Trials of a minibinder against an L,D-TPase catalytic domain-containing protein

The target was an L,D-TPase catalytic domain-containing protein, possibly a single domain of it. Its site combined strands and loops, with hydrophobic side chains set among several arginines.

Target sequence: MRKMEKTRVGGNRAASTITVRPAPGKPTRALVQLGPLTVPAAIGRSGRSVLKCEGDGATPIAAMKLLHGFTRGDHVRFLRTPLPMRRIREDMFWCDQPEDANYNRLVKAPFKPSHEEMRRRDGLYDICLVLDWNIGSRRRNRGSAIFFHLIKPGYEPTAGCIAVSLRDMQRIIGFLRKGTTVRVL

Starting minibinder, 90 residues: SEEELRREYNDTVFRRIGIAIKKAKKELKGAKPSPEDREKGTRLLKEAKALLKKAAKNPELIPGEELIKKFQDIFDEIFDILARAKKAAQ

In silico complex, binder last:
């Protein structure tokens, strides 16, 4: 029996868990499962790892919780979800320098330490969901945030994030809330 | 079912932890840590192996999420040893 946390707002029942399973024979591909829905995904170029570390290109084998998400409102219109979402501004950076006090946090431009820009030109972050990997602990070598975002065409491997198509993200995001568990197998 | 999913998750975690222990052993050996950290690393690896053996005997009694957390705590200490060894070699 699947445990689902109930949400009454908007009539959608929020999921308690979604599962990321390895795709047979494809170490950088996965299947994202939400109830009866199963959709293809790209994962880290190094596959999955219990021993995830900074720069290793692996998706962690873990149970991670969704915290919130970001969206490019100029690219994605009318997104209905109980997950807290923020519109991406051009000054939104994510610090990925382990030695910095802001490691694994959203920061405002200008920002000199190593970072990525949240407002990507390639559309990967048109919908970008934040998982709680190394957010609380911020251990220097365990890696920056794992995002759940959009794929490049062909499902190119990620650096450790989980990626699905825009169409598939739109099919699932209405069931996602803060605290939904993303369980990577 | 939720039970099936939990069991499949546990099976995956056990296999991957075994691989991670072998990798950590190689990395510790190659990093040539201080004598104190070498001894600590050996104890941590022995602890991880014992925990894996215990879990494999009774997989339905130990939820995979709790088990992976215990292993990650052990591996975090191993990572600290490796970081110290790298810094000392500079």
């Amino acid at each position: 029996m699947r445990k689902m946390e109930k949400t009454r707002v908007g009539g959608n029942r929020a999921a308690s868990t979604i599962t990321v399973r390895p795709a047979p024979g494809k170490p950088t591909r996965a299947l994202v499962q939400l109830g009866p829905l199963t959709v293809p995904a790209a994962i880290g170029r190094s596959g999955r790892s219990v021993l995830k570390c900074e720069g290793d290109g692996a998706t962690p084998i873990a149970a991670m919780k969704l915290l919130h998400g970001f969206t490019r409102g100029d690219h994605v219109r009318f997104l209905r979800t109980p997950l807290p979402m923020r519109r991406i501004r051009e000054d939104m950076f994510w610090c990925d320098q382990p030695e910095d006090a802001n490691y694994n946090r959203l920061v405002k431009a200008p920002f000199k330490p190593s970072h990525e820009e949240m407002r990507r030109r390639d559309g990967l972050y048109d919908i970008c969901l934040v998982l709680d990997w190394n957010i609380g602990s911020r251990r220097r070598n365990r890696g920056s945030a794992i995002f759940f975002h959009l794929i490049k065409p062909g499902y190119e491997p990620t650096a450790g994030c989980i990626a699905v198509s825009l169409r598939d993200m739109q099919r699932i995001i209405g069931f996602l809330r803060k605290g939904t568990t993303v369980r990577v197998l | 079912s939720e039970e099936e999913l939990r069991r499949e998750y546990n099976d995956t975690v056990f296999r991957r932890i075994g691989i991670a222990i072998k990798k950590a052993k190689k990395e510790l050996k190659g990093a040539k840590p201080s004598p104190e950290d070498r001894e600590k690393g050996t104890r941590l690896l022995k602890e991880a192996k014992a925990l894996l053996k215990k879990a494999a005997k009774n997989p339905e009694l130990i939820p995979g999420e709790e088990l992976i957390k215990k292993f990650q705590d052990i591996f975090d200490e191993i990572f600290d040893i490796l970081a110290r060894a790298k810094k000392a070699a500079q």

All structures and outcomes here were computed predictions, and no binding was measured experimentally.

In the starting model, binder helix 1 lay against target V50, L51, I61 and R183 to L185. Helix 3 also covered target V50 and L51 and formed salt bridges with target R139 and R142. Each trial was compared with the reference, meaning the best design so far, initially the starting one. Changes always refer to binder residues.

Trial 1. S1→V + Q72→F ranked lower, and the reference was kept. Binder S1, at the chain's start, had no consistent target contact, while Q72 in helix 3 grazed target V50, I61, W133 and R142. The variant could not be placed reliably on the target, so contacts could not explain the loss or assign it to either change.

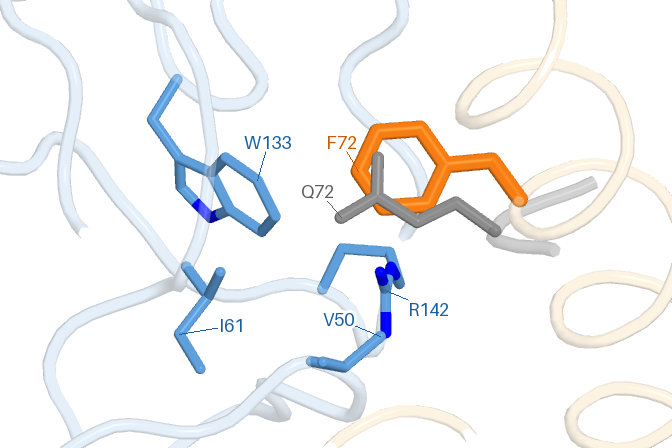
Q72→F laid onto the reference pose by target V50, I61, W133 and R142, with the old side chain gray, the new one orange and target residues blue. Throughout, dashed lines are the polar contacts of just the one model drawn; the discussion ignores those that don't recur across predictions.

Trial 2. L5→I left the ranking about level and was not adopted. In helix 1, leucine had skimmed target T19, R21 and L185, and isoleucine did the same while also brushing R183. Binder Y9 gained contact with target A62, and binder T12 with target I61, without evident benefit. The two isomers seemed interchangeable at this edge of the interface.

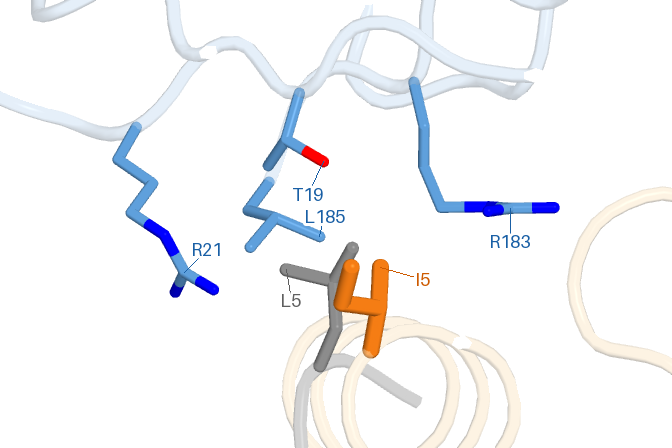
L5→I beside target T19, R21, R183 and L185.

Trial 3. Y9→F ranked higher and became the reference. The tyrosine in helix 1 had rested on target I61, R183, V184 and L185. Phenylalanine kept R183 to L185 and, in this model, met A62 in place of I61. Binder D73 also gained a salt bridge to target R139. Removing the hydroxyl probably suited a largely nonpolar patch, where burying a polar group carries a cost.

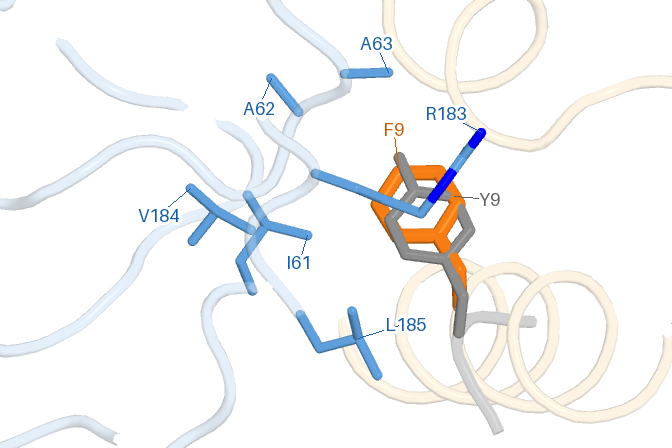
Y9→F among target I61, A62, A63 and R183 to L185.

Trial 4. I17→L was strongly favored by the calculation and was carried forward. Isoleucine at this helix 1 position had lain against target V50 alone, whereas leucine reached both V50 and L51. Leucine branches farther from the backbone and generally suits helices better, so the gain plausibly came from a better fit to this hydrophobic loop at the same side-chain volume.

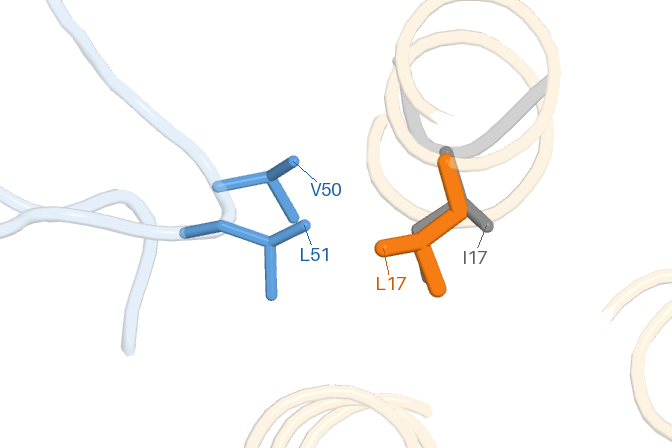
I17→L beside target V50 and L51.

Trial 5. E2→M was disfavored, leaving the reference in place. Binder E2, early in helix 1, had formed a salt bridge with target R183 in the starting design, but by now only brushed T17 and R183. Methionine retained just the faint contact with T17. Losing a negative charge near an arginine may have mattered, though such light contacts were thin evidence.

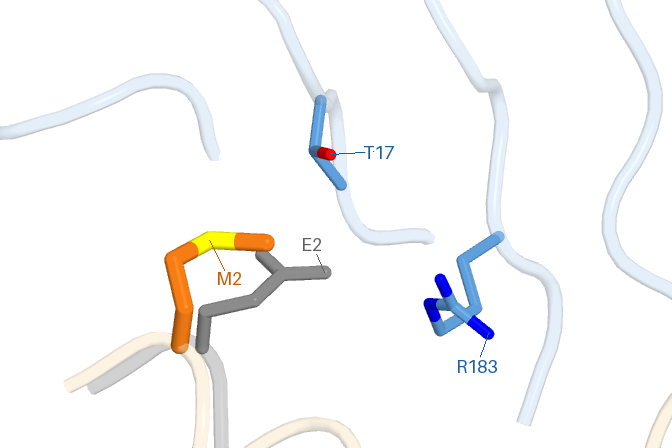
E2→M near target T17 and R183.

Trial 6. F9→M ranked far lower and was discarded. In the current reference, the ring contacted target I61, A62, R183, V184 and L185, of which methionine kept only A62 and L185. Binder E65 also lost its contact with target A63 and its salt bridge to R183. Binder R6 was no longer close to target R183, but binder R15 now approached the like-charged target R48. A flexible chain apparently could not replace the broad aromatic surface.

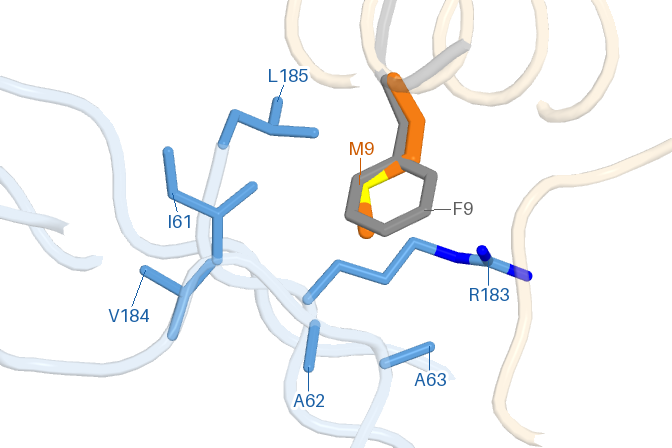
F9→M among target I61, A62, A63 and R183 to L185.

Trial 7. Q72→N + D76→V, both in helix 3, fell far below the reference. Asparagine preserved the contact that glutamine had made with target R142. Valine, however, gave up the salt bridges from D76 to target R139 and R142 and only grazed R139, while binder I68 lost target V50. The missing charge pairing was a likely cause, although neither change was tested alone.

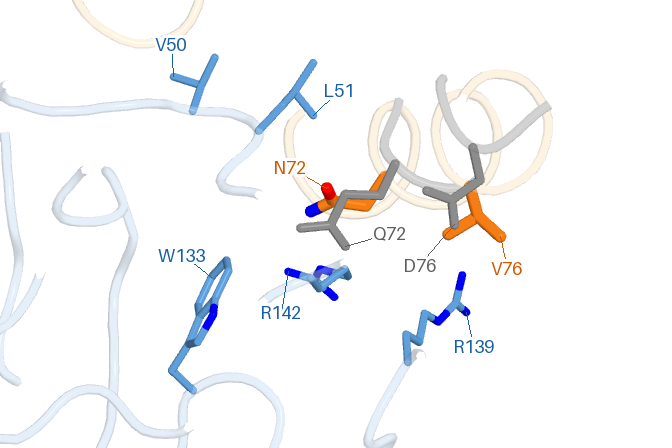
Q72→N + D76→V with target V50, L51, W133, R139 and R142.

Trial 8. L17→P was strongly disfavored by the calculation. Leucine had sat against target V50 and L51, and the proline variant yielded no dependable binding arrangement. Proline lacks the backbone amide hydrogen that a helix needs, so it probably distorted helix 1 as well as removing the leucine surface.

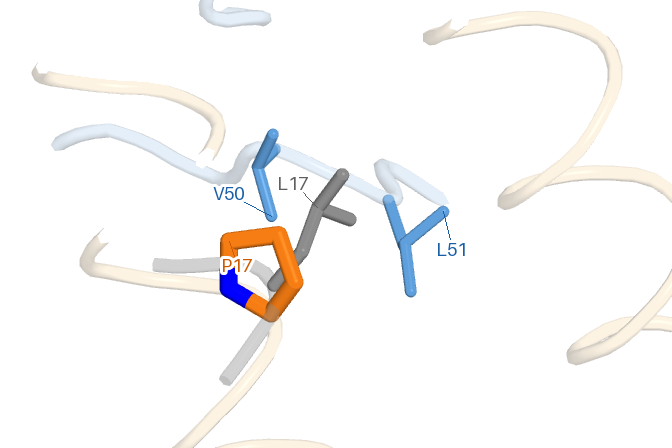
L17→P laid onto the reference pose beside target V50 and L51.

Trial 9. L17→F ranked lower, so leucine stayed. The ring kept target V50 but exchanged L51 for I61, and the binder shifted on the target. Binder F9, V13 and A20 picked up target R21, L185 and V50, respectively, while binder E8 lost its salt bridge to R21 and its contact with L185. The larger side chain seemed to fit only by displacing the helix, and the new contacts did not compensate.

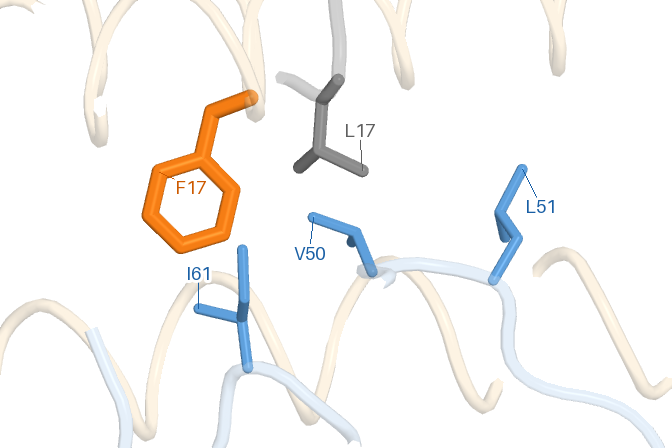
L17→F beside target V50, L51 and I61.

Trial 10. With E65→L + Q72→L, the design ranked far lower. In helix 3, E65 had touched target A63 and paired with target R183, whereas L65 touched A62 and A63 but could form no salt bridge. Binder L72 kept target R142 and added L51, and binder I68 lost target V50. The extra hydrophobic contact apparently did not repay these losses, though the share of each change was unknown.

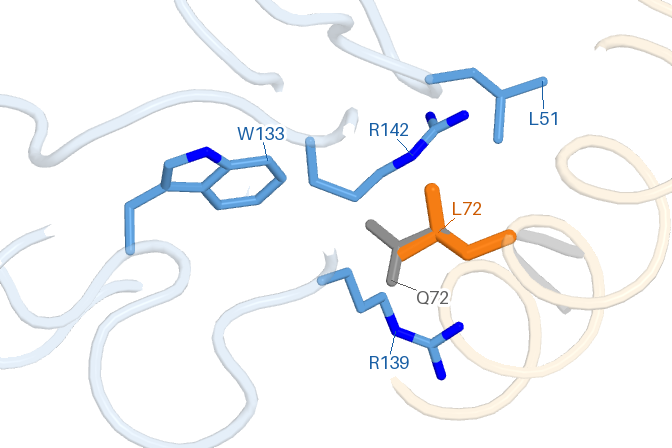
Q72→L with target L51, W133, R139 and R142.

Trial 11. Q72→W made no clear difference, and glutamine was retained. Tryptophan extended the contact from target R142 to W133 and R139 as well. Aromatic rings can interact favorably with arginine, yet the larger footprint brought no advantage here. Position 72 evidently had room for a large ring, which made bulk alone an unlikely explanation for trial 1.

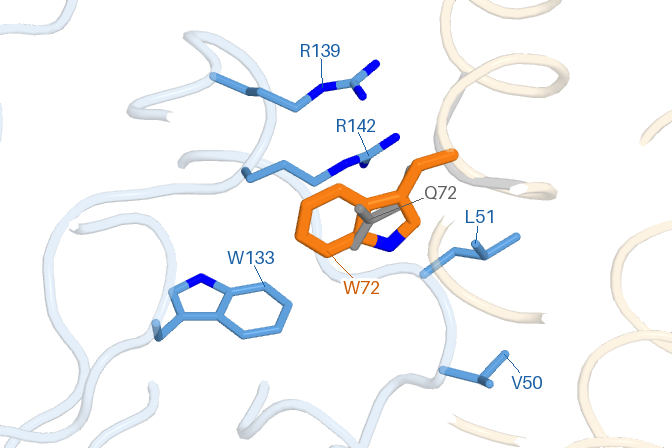
Q72→W with target V50, L51, W133, R139 and R142.

Trial 12. L5→V + R16→E was favored, and both helix 1 changes entered the reference. Valine made the same glancing contacts as leucine with target T19, R21, R183 and L185. Binder R16 had hydrogen-bonded to the backbone of target R48, but had also held its positive charge near that arginine. Glutamate gave up the hydrogen bond, removed the like-charge pairing and still lay against target V50 and I61. Relief of repulsion was a plausible explanation, but the gain could be credited only to the pair.

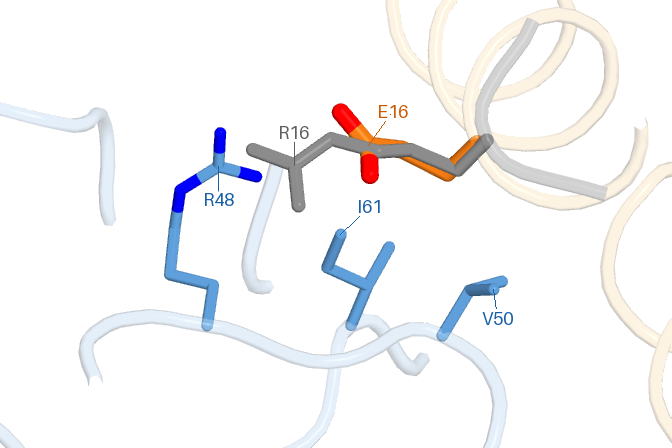
R16→E beside target R48, V50 and I61.

Trial 13. E65→R ranked below the new reference. Reversing this helix 3 charge replaced the contact with target A63 and the salt bridge to R183 with a salt bridge to target D132. Binder I68 again came away from target V50. The new ion pair appeared to be worth less than the arrangement it displaced.

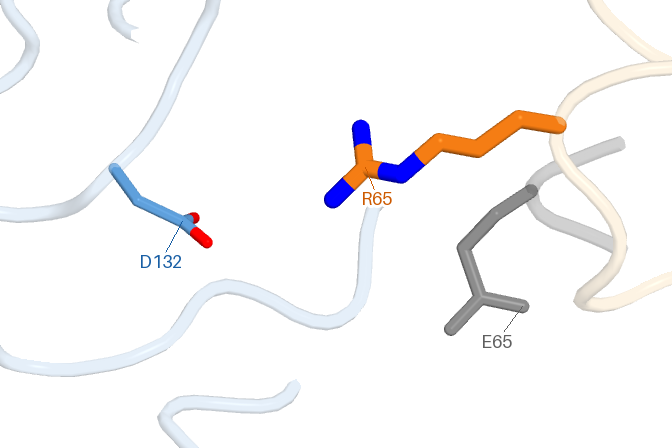
E65→R near target D132, with the old binder laid onto the new pose.

Trial 14. V5→E + D76→W was heavily disfavored. Binder E5 turned a marginal position into a salt bridge with target R21, and binder E16 gained one with target R48. Tryptophan lay against target R140, N141 and R142, but the salt bridges from D76 to R139 and R142 were gone, and binder F9 lost target I61. As in trial 7, the result suggested a need for the acid at position 76 without isolating it.

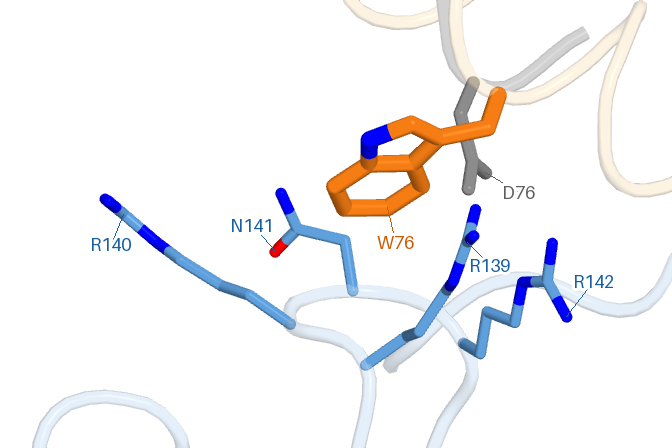
D76→W beside target R139, R140, N141 and R142.

Trial 15. I68→Q + K69→E, in helix 3, ranked about even with the reference and was not kept. Glutamine preserved the contact with target V50 and added hydrogen bonds to the backbone of V50 and I61. Binder K69 had lacked a stable partner, whereas E69 paired with target R139 and R142. Elsewhere, binder V5 and Q72 gained target T19 and L51, respectively, while binder F9 and E65 lost target V184 and A63. Gains and losses may have cancelled.

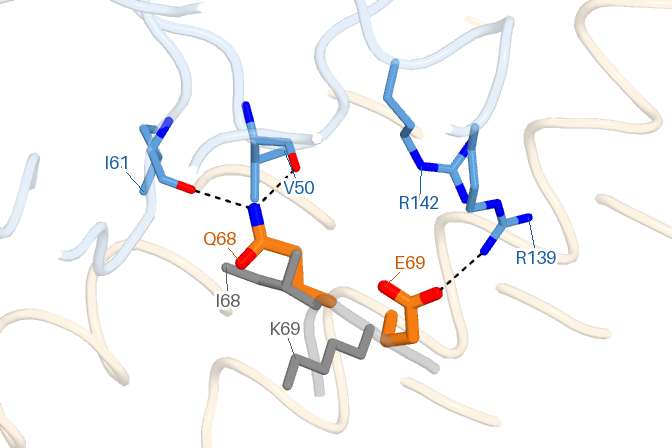
I68→Q + K69→E with target V50, I61, R139 and R142.

Trial 16. R6→Q was neither favored nor disfavored, and the reference stood. The arginine in helix 1 had sat close to target R183, and glutamine replaced that like-charge encounter with a hydrogen bond. The contacts did not explain why this apparently helpful exchange had so little effect.

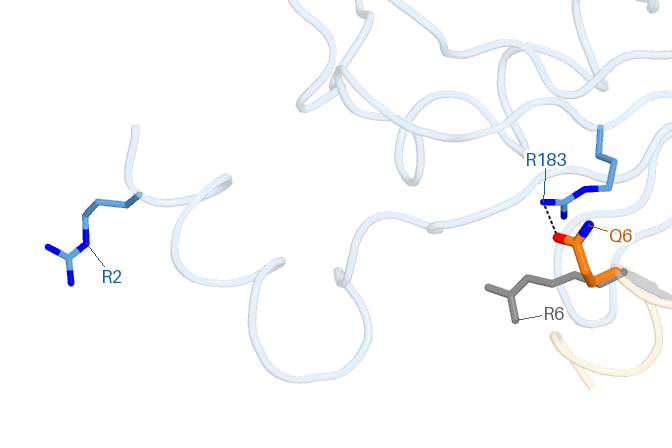
R6→Q near target R2 and R183.

The best design overall came from trial 12 and carried L5→V + Y9→F + R16→E + I17→L. It ranked far higher than the start, and its interface was predicted with confidence.

Final sequence: SEEEVRREFNDTVFRELGIAIKKAKKELKGAKPSPEDREKGTRLLKEAKALLKKAAKNPELIPGEELIKKFQDIFDEIFDILARAKKAAQ

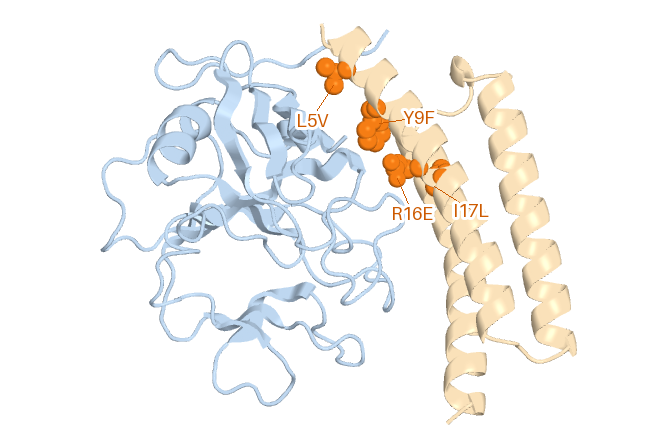
The final complex, with the target pale blue, the binder pale orange and the side chains that differ from the start as orange spheres.

Against this target, the predictions favored a closely fitted hydrophobic center. Binder position 9 did best with phenylalanine, covering target I61, A62 and R183 to L185, and position 17 did best with leucine, spanning target V50 and L51. Binder V13, I68, F75 and F79 extended this surface over target V50, L51 and C53.

Around that center, the favored design set acids against the target's arginines: binder E8 with R21, E65 with R183, D73 with R139, and D76 with R139 and R142. It also had glutamate in place of arginine at position 16, near target R48, although the evidence for positions 16 and 76 came only from paired changes. Positions 5, 6 and 72 each tolerated a substitution without benefit, so added contacts alone were a poor guide. The predictions argued against methionine at position 2 or 9, proline or phenylalanine at 17, and designs that gave up the acid at 65 or 76.